Side-chain swaps in a nanobody against SNAI

The target was the ricin B-type lectin domain of the ribosome-inactivating protein SNAI.

Target sequence: VEPLVTFIVGYKQMCLRENGENNFVWLEDCVLNRVQQEWALYGDGTIRVNSNRSLCVTSEDHEPSDLIVILKCEGSGNQRWVFNTNGTISNPNAKLLMDVAQRDVSLRKIILYRPTGNPNQQWITT

Starting nanobody binder, numbered sequentially along the chain: DVQLVESGGGLVQPGGSLRLSCAASESLSNFKLVAWYRQGPGEQRELVAVIFIDGSTIYADSVKGRFTISRDNAKNMVYLLMSNLRPEDTAVYYCNRKRAGPWGQGTQVTVSS

In silico complex, binder last:
């Protein structure tokens, strides 16, 4: 079964971007068809770098405000994500949501945070 | 169930123009964005242009300066005005608000001399 290949657009209409293995995910201006902004959404709940599908979006410590990192896919709950119908992206193990830190896109920081209902926790695939 | 229906495709010579239409079954104000995509023969579907609820737009580099995305909230329509068309623009064009679908039938654009 083929994964869904997509951009992930968030707060202030900016896109999630990978920076390579062992680096943080951050938010930047969307550039259509830029490979670093393309993600493969797998049925196992992983969000993988489309250009290297052995790499997964990962939450290591499950603490609020922890930065989200790209690591090799290992099949753990640290790499399980749910795209919810309310527009949030959750990690069920952490019970936290993908969040643009401090609602400040200039920081480029994507973290896990408690549900707040604020726009910096809203995401759409395109 | 929201439907987006594409129309306006056709056969056109290089350098020509077409305007594609995307008709929505509900108010465009309910969507944070609408995007045009295209899929050429043997290719993956790719983004062409995005228009956001605030009216801002983003274009693929391959179409910048030639294509214009716009919307008419009163008519619940999103348009893609394509000018100076090239053979490599040949594709089935789709509009959608979410990459996950559902997808319409699309509208075929063929640019051939």
């Amino acid at each position: 079964v083929e994964p869904l290949v997509t951009f992930i657009v968030g707060y202030k209409q900016m896109c999630l971007r990978e920076n390579g293995e062992n680096n943080f995910v951050w938010l930047e201006d969307c550039v259509l068809n830029r490979v670093q902004q393309e993600w493969a959404l797998y049925g196992d709940g992983t969000i993988r770098v489309n250009s290297n599908r052995s790499l997964c979006v990962t939450s290591e410590d499950h603490e609020p405000s922890d930065l989200i990192v790209i690591l090799k896919c290992e099949g753990s709950g640290n790499q399980r994500w749910v795209f919810n119908t309310n527009g949030t992206i959750s990690n069920p193990n952490a019970k936290l949501l993908m969040d643009v830190a401090q609602r400040d896109v200039s920081l480029r920081k994507i973290i896990l945070y408690r549900p707040t209902g604020n726009p910096n926790q809203q995401w759409i695939t395109t | 169930d929201v439907q987006l229906v594409e129309s306006g495709g056709g056969l056109v010579q290089p350098g020509g123009s077409l305007r594609l239409s995307c008709a929505a079954s509900e108010s465009l104000s309910n969507f944070k964005l609408v995007a045009w995509y295209r899929q050429g023969p043997g290719e993956q579907r790719e983004l062409v242009a995005v228009i956001f609820i605030d009216g801002s737009t983003i274009y693929a580099d391959s179409v910048k300066g030639r294509f214009t995305i716009s919307r008419d909230n009163a008519k619940n329509m999103v348009y893609l005005l394509m000018s100076n068309l090239r053979p490599e623009d040949t594709a089935v064009y789709y509009c959608n608000r979410k990459r996950a679908g559902p997808w319409g039938q699309g509208t075929q654009v063929t640019v051939s001399s």

All structures and binding effects were computed with a model, not measured.

Step 1. The binder's alanine 100, in CDR3, was changed to leucine. Ala100 had only grazed target Leu4 and Thr125. Predicted binding improved, and this became the baseline. Leu100 packed against target Leu4, Leu41, Phe83 and Thr125, with a backbone hydrogen bond to Thr125. The larger side chain probably filled a hydrophobic patch that alanine left open.

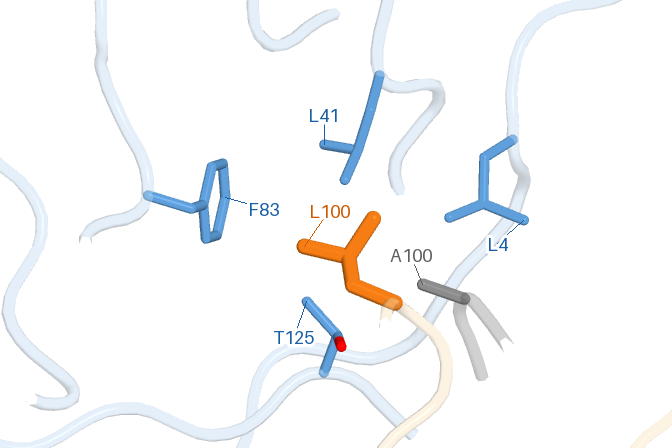
Alanine 100 (gray) to leucine (orange), with target Leu4, Leu41, Phe83 and Thr125 (blue). Here and below, any dashes link polar atoms that lie close in one sampled model; the discussion ignores those that don't recur across predictions.

Step 2. The swaps were threonine 57 to isoleucine, isoleucine 58 to leucine and lysine 98 to aspartate. In CDR2, Thr57 had lacked steady contact and Ile58 had touched target Leu32; in CDR3, Lys98 had brushed target Ile124 and Thr125. Predicted binding moved upward, and all three were kept. Leu58 reached target Cys30 as well as Leu32, while Asp98 packed against Ile124 and hydrogen-bonded to Thr125. Either could have helped; Ile57 still lacked a partner.

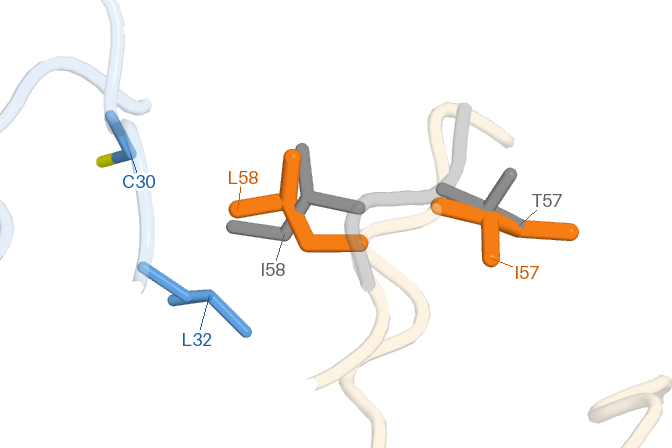
Isoleucine 58 to leucine and threonine 57 to isoleucine, with target Cys30 and Leu32.

Step 3. Serine 56, a CDR2 residue without lasting target contact, was changed to asparagine. The complex was predicted to be more stable, and the swap joined the baseline. Asn56 also stayed clear, although binder Phe52 now touched target Cys30. The contacts offered no direct explanation.

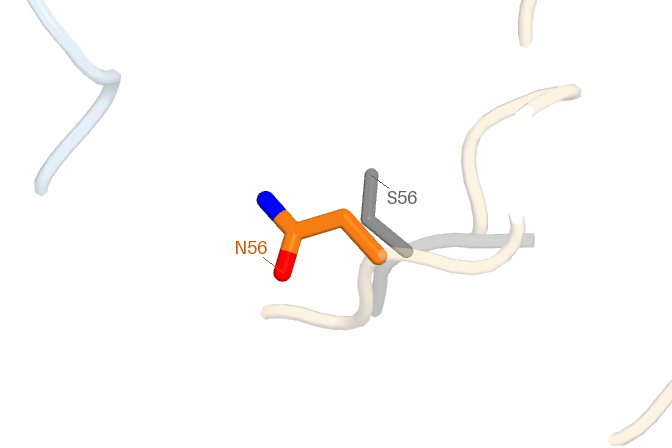
Serine 56 to asparagine, with no target residue near enough to draw.

Step 4. Leucine 100, which lay against target Leu4, Phe83 and Thr125, was changed to tyrosine. The variant was expected to lose much affinity and was dropped. Tyr100 lost Phe83 and the backbone hydrogen bond to Thr125, suggesting that a rigid, polar-tipped ring fitted this patch poorly.

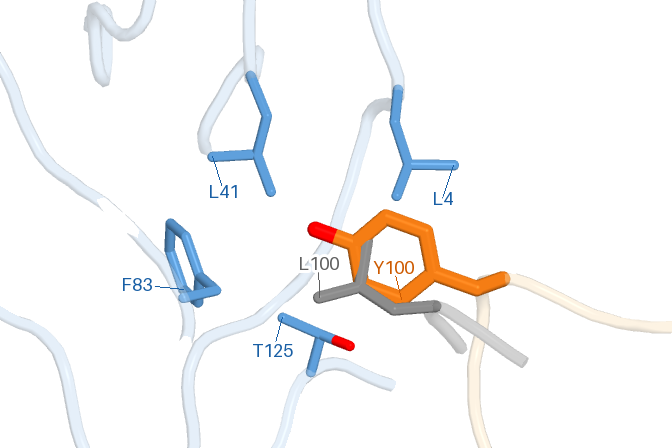
Leucine 100 to tyrosine, with target Leu4, Leu41, Phe83 and Thr125.

Step 5. Valine 50 in CDR2, which skimmed target Thr126, was changed to tyrosine. The modelled binder gripped far worse, so valine stayed. Tyr50 packed against Thr126, but binder Leu33 lost target Val9 and Ile124, and binder Lys32 lost Ile124. The ring may have pushed CDR1 away.

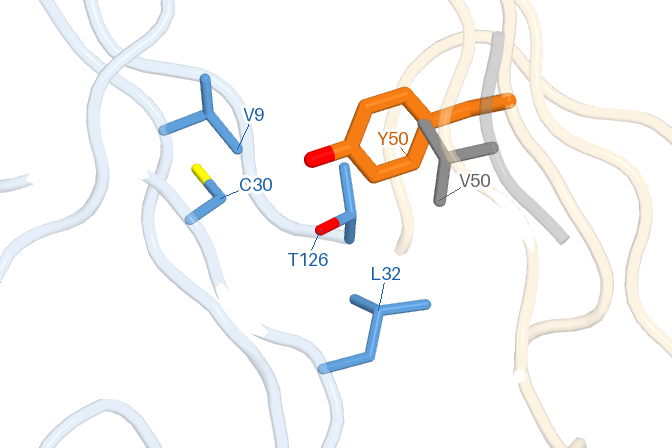
Valine 50 to tyrosine, with target Val9, Cys30, Leu32 and Thr126.

Step 6. Aspartate 54 in CDR2, in glancing contact with target Gln13, was changed to threonine. Predicted binding was preserved, and the baseline stood. Thr54 touched Gln13 just as lightly, so the charge seemed dispensable.

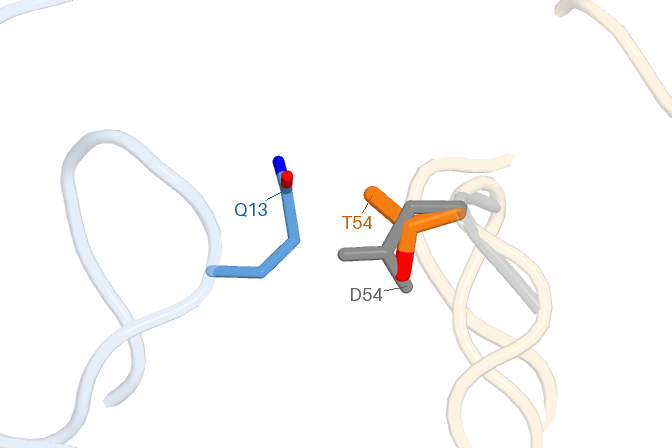
Aspartate 54 to threonine, with target Gln13.

Step 7. The swaps were phenylalanine 52 to aspartate, leucine 58 to phenylalanine and leucine 100 to phenylalanine. On the target, Phe52 had touched Gln13 and Cys30; Leu58, Cys30 and Leu32; and Leu100, Leu4, Phe83 and Thr125. Predicted binding went sharply downward, and none was kept. No reliable pose emerged; disrupted hydrophobic packing was a plausible cause.

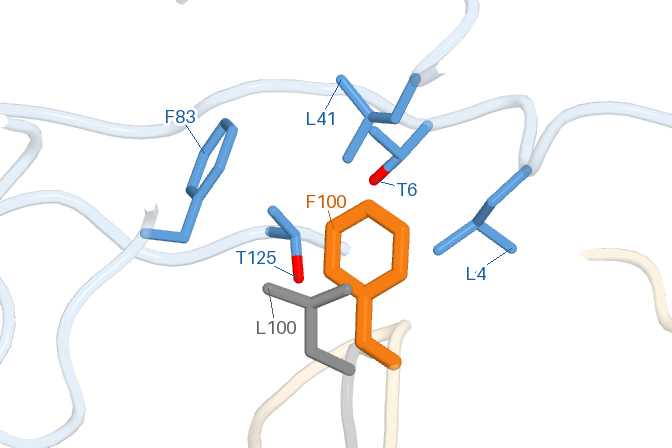
Leucine 100 to phenylalanine, overlaid on the earlier pose, with target Leu4, Phe83 and Thr125.

Step 8. This step changed phenylalanine 52 to leucine, tyrosine 59 to serine, arginine 97 to lysine and arginine 99 to serine. Phe52 had met target Gln13 and Cys30, while Tyr59 and Arg97 had hardly reached the target. Arg99 had lain across target Leu4, Thr6, Thr125 and Thr126, hydrogen-bonding to the Val5 and Thr126 backbones. The computed complex was far less stable, and the baseline stood. The pose was uncertain; losing Arg99's network may have contributed.

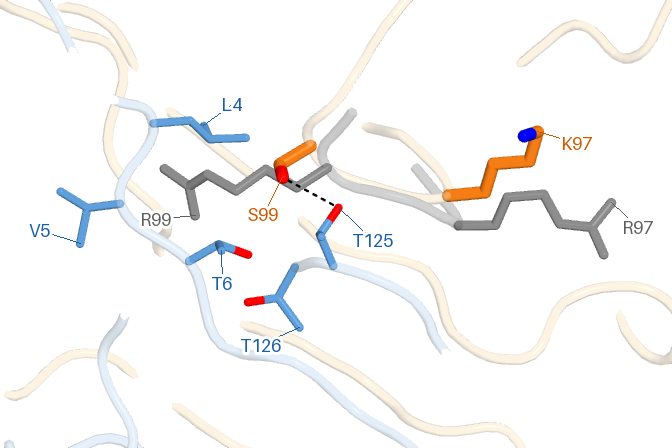
Arginine 99 to serine and arginine 97 to lysine, with target Leu4, Val5, Thr6, Thr125 and Thr126.

Step 9. The swaps were tyrosine 59 to lysine, aspartate 98 to histidine and arginine 99 to threonine. Tyr59 had grazed target Leu32; the others had hydrogen-bonded to target Thr125. The variant was predicted to lose affinity and was set aside. Thr99 bonded to target Thr6 and Thr125 but lacked arginine's bonds to the target backbone, and His98 lost its Thr125 bond. The new bonds apparently did not compensate.

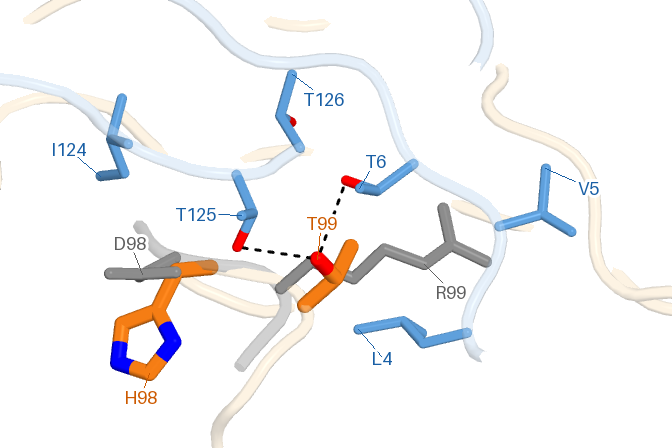
Arginine 99 to threonine and aspartate 98 to histidine, with target Val5, Thr6, Ile124 and Thr125.

Step 10. This step changed isoleucine 53 to threonine, asparagine 56 to alanine, leucine 58 to isoleucine and aspartate 98 to lysine. Ile53 had touched target Gln13, Asn56 nothing steadily, Leu58 target Cys30 and Leu32, and Asp98 target Ile124 and Thr125. The modelled grip was much worse, and nothing was retained. Ile58 kept both partners, but Thr53 left Gln13 and Lys98 lacked the Thr125 hydrogen bond. Either loss could have mattered.

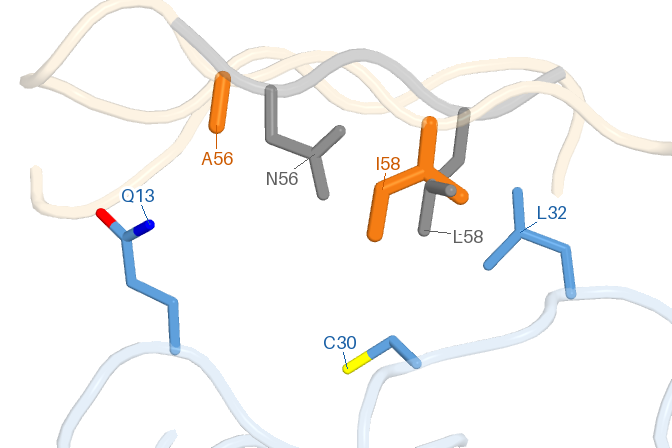
Leucine 58 to isoleucine and asparagine 56 to alanine, with target Gln13, Cys30 and Leu32.

Step 11. The swaps were lysine 32 to alanine, leucine 58 to alanine, aspartate 98 to arginine and arginine 99 to phenylalanine. Lys32 had rested on target Ile124, Leu58 on target Cys30 and Leu32, and the CDR3 pair had bonded to target Thr125. Predicted binding was severely impaired, and the baseline remained. The binder could not be placed reliably, perhaps because packing and hydrogen-bonding groups were removed together.

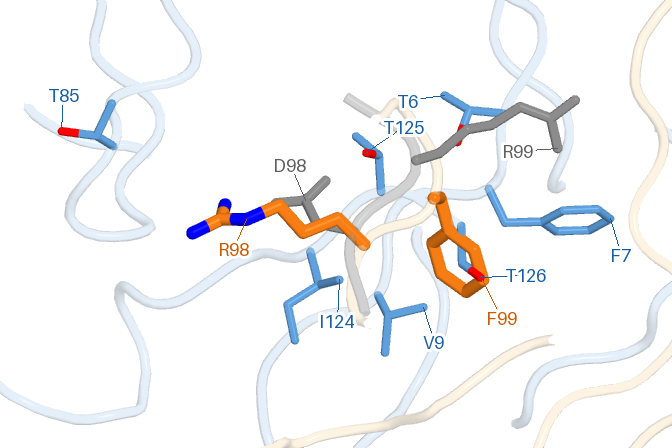
Arginine 99 to phenylalanine and aspartate 98 to arginine, overlaid on the earlier pose, with target Thr6, Ile124, Thr125 and Thr126.

Step 12. Aspartate 98, which touched target Ile124 and hydrogen-bonded to Thr125, was changed to leucine. Predicted binding fell steeply, so aspartate stayed. No dependable pose resulted. Leucine's side chain, similar in shape, could not accept a hydrogen bond, suggesting that polarity mattered here.

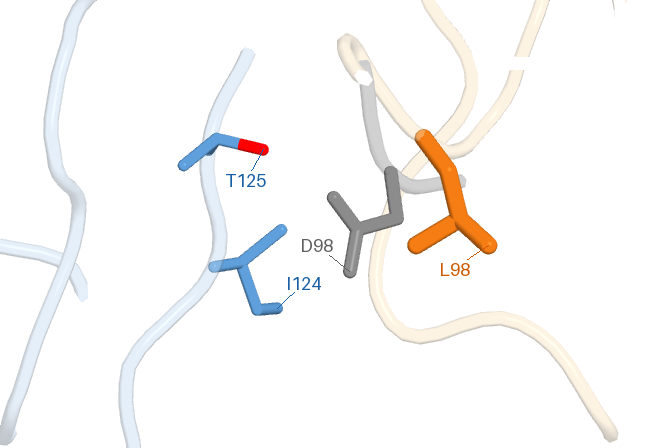
Aspartate 98 to leucine, with target Ile124 and Thr125.

Step 13. Lysine 32 in CDR1, which leaned on target Ile124, was changed to proline. The modelled complex was about equally stable, and the baseline was unchanged. Pro32 kept that contact. Binder Asp98 gained a hydrogen bond to the target backbone while Arg99 lost one, possibly an even trade.

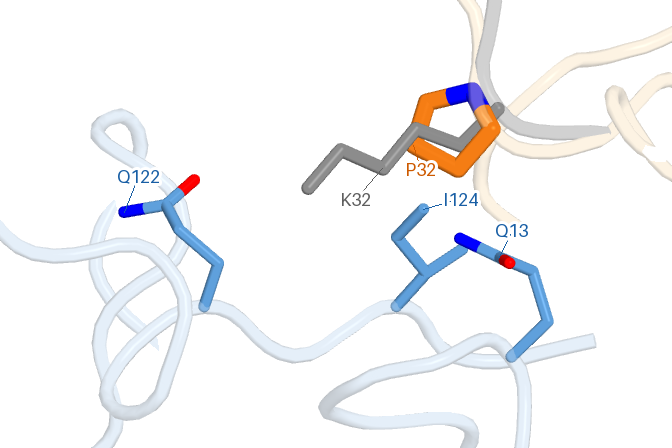
Lysine 32 to proline, with target Gln13, Gln122 and Ile124.

Step 14. The swaps were leucine 33 to methionine, phenylalanine 52 to valine and leucine 58 to phenylalanine. Leu33 had covered target Val9, Ile124 and Thr126; the others had spanned target Gln13, Cys30 and Leu32. Expected affinity dropped greatly, and the variant was discarded. Its pose was unresolved. All three stayed hydrophobic, so shape probably mattered too.

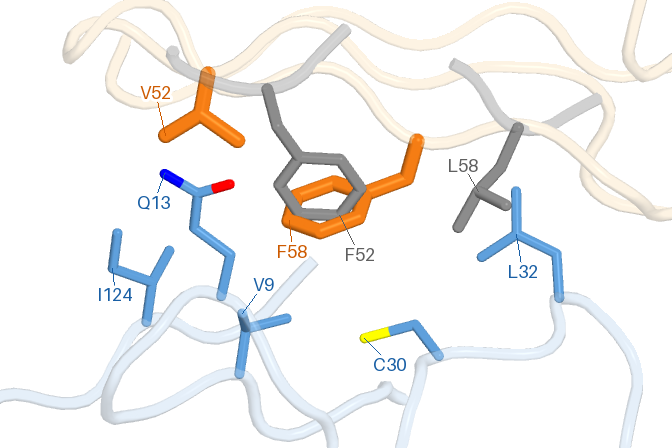
Leucine 58 to phenylalanine and phenylalanine 52 to valine, with target Gln13, Cys30 and Leu32.

Step 15. This step changed leucine 33 to isoleucine, alanine 35 to arginine, leucine 58 to glutamate and arginine 99 to serine. Leu33, Arg99 and, faintly, Ala35 had shared target Thr126; Leu58 had met target Cys30 and Leu32. The predicted grip was far weaker, and none was adopted. Without a trustworthy pose, new charge near nonpolar surfaces was only one possible cause.

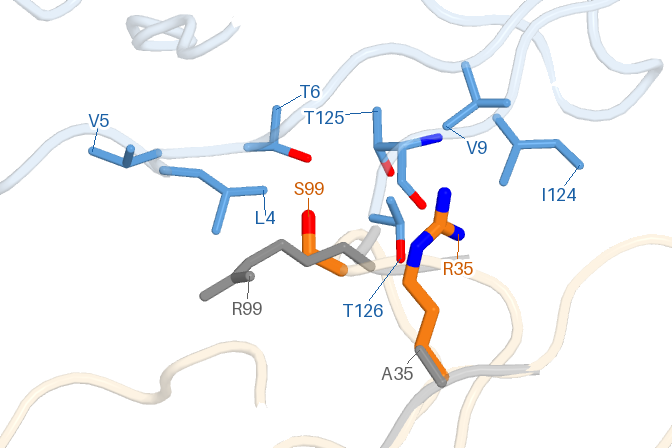
Arginine 99 to serine and alanine 35 to arginine, overlaid on the earlier pose, with target Val5, Thr6, Thr125 and Thr126.

Step 16. Phenylalanine 52 in CDR2, which sat against target Gln13 and Cys30, was changed to tyrosine. Computed binding was greatly impaired, so phenylalanine stayed. The variant had no reliable placement; the added hydroxyl may have lacked room or a polar partner.

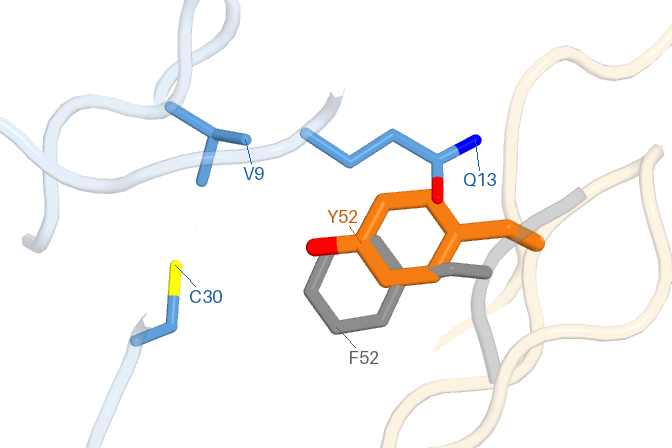
Phenylalanine 52 to tyrosine, with target Val9, Gln13 and Cys30.

Step 17. Lysine 32, against target Ile124, was changed to glutamate. Predicted binding showed no clear shift, and the baseline stood. Glu32 kept Ile124 and hydrogen-bonded to target Gln13, while packing elsewhere showed gains and losses. Charge here seemed unimportant.

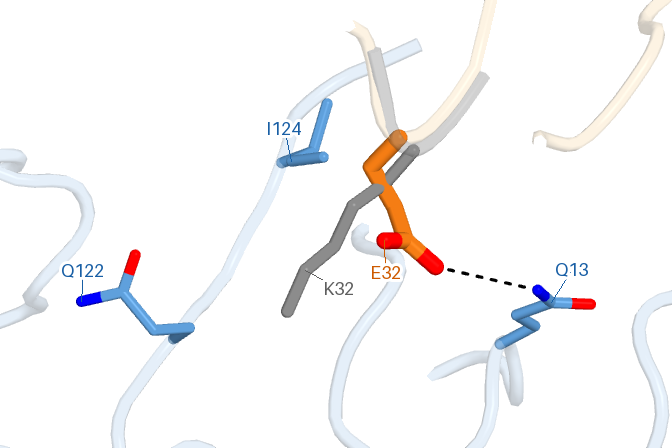
Lysine 32 to glutamate, with target Gln13, Gln122 and Ile124.

Step 18. The swaps were valine 50 to leucine, isoleucine 53 to valine and leucine 100 to phenylalanine. On the target, Val50 had grazed Thr126, Ile53 had touched Gln13, and Leu100 had met Leu4, Phe83 and Thr125. The predicted complex was less stable, and none was kept. Leu50 made little contact, Val53 left Gln13, and Phe100 reached target Leu41 but lost Phe83 and the Thr125 hydrogen bond. That echoed Tyr100, although the ring's effect was not isolated.

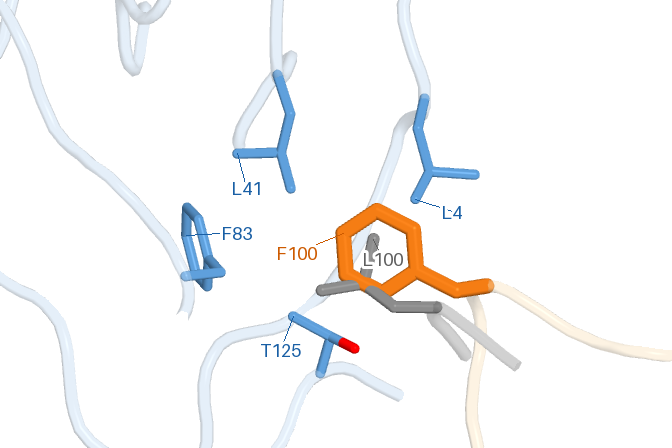
Leucine 100 to phenylalanine, with target Leu4, Leu41, Phe83 and Thr125.

Step 19. The swaps were lysine 32 to proline, valine 34 to isoleucine, aspartate 54 to threonine and glycine 101 to alanine. Lys32 had touched target Ile124 and Asp54 had skimmed target Gln13; the others lacked steady contact. The modelled binder gained affinity and became the baseline. Contacts at those positions were unchanged. Binder Asp61 gained packing on target Asn33 and Asp98 a bond to the target's Thr125 backbone, while Phe52 lost target Cys30 and Arg99 its bond to target Val5. Pro32 and Thr54 had each been neutral alone, so Ile34, Ala101 or the combination may have steadied the loops.

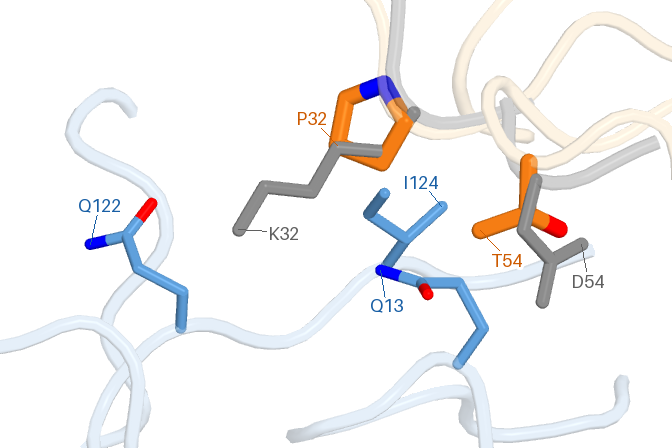
Lysine 32 to proline and aspartate 54 to threonine, with target Gln13, Gln122 and Ile124.

The best design carried the swaps from steps 1, 2, 3 and 19. It had a confidently modelled interface and was predicted to bind far better than the start.

Final sequence: DVQLVESGGGLVQPGGSLRLSCAASESLSNFPLIAWYRQGPGEQRELVAVIFITGNILYADSVKGRFTISRDNAKNMVYLLMSNLRPEDTAVYYCNRDRLAPWGQGTQVTVSS

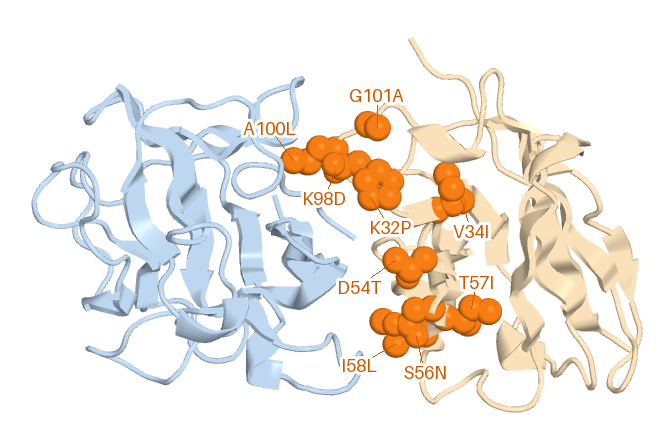
The final complex, with the target pale blue, the binder pale orange and side chains differing from the start as orange spheres.

Overall, the predictions favored a CDR3 fastened around target Thr125: a short hydrogen-bond acceptor in Asp98, an aliphatic Leu100 against target Phe83, and Arg99 reaching the target backbone, though arginine was never swapped alone. Nonpolar binder residues supplied further packing, with Leu33 on target Val9 and Ile124, Phe52 on target Gln13, and Leu58 on target Cys30 and Leu32. In the unvaried framework, Tyr37, Gln44 and Asp61 made hydrogen bonds, and Leu47 covered target Phe7, Leu32 and Thr126. Binder positions 32 and 54 tolerated changes of charge. The predictions disfavored tyrosine at 50, 52 or 100, leucine at 98 and, less certainly, phenylalanine at 100.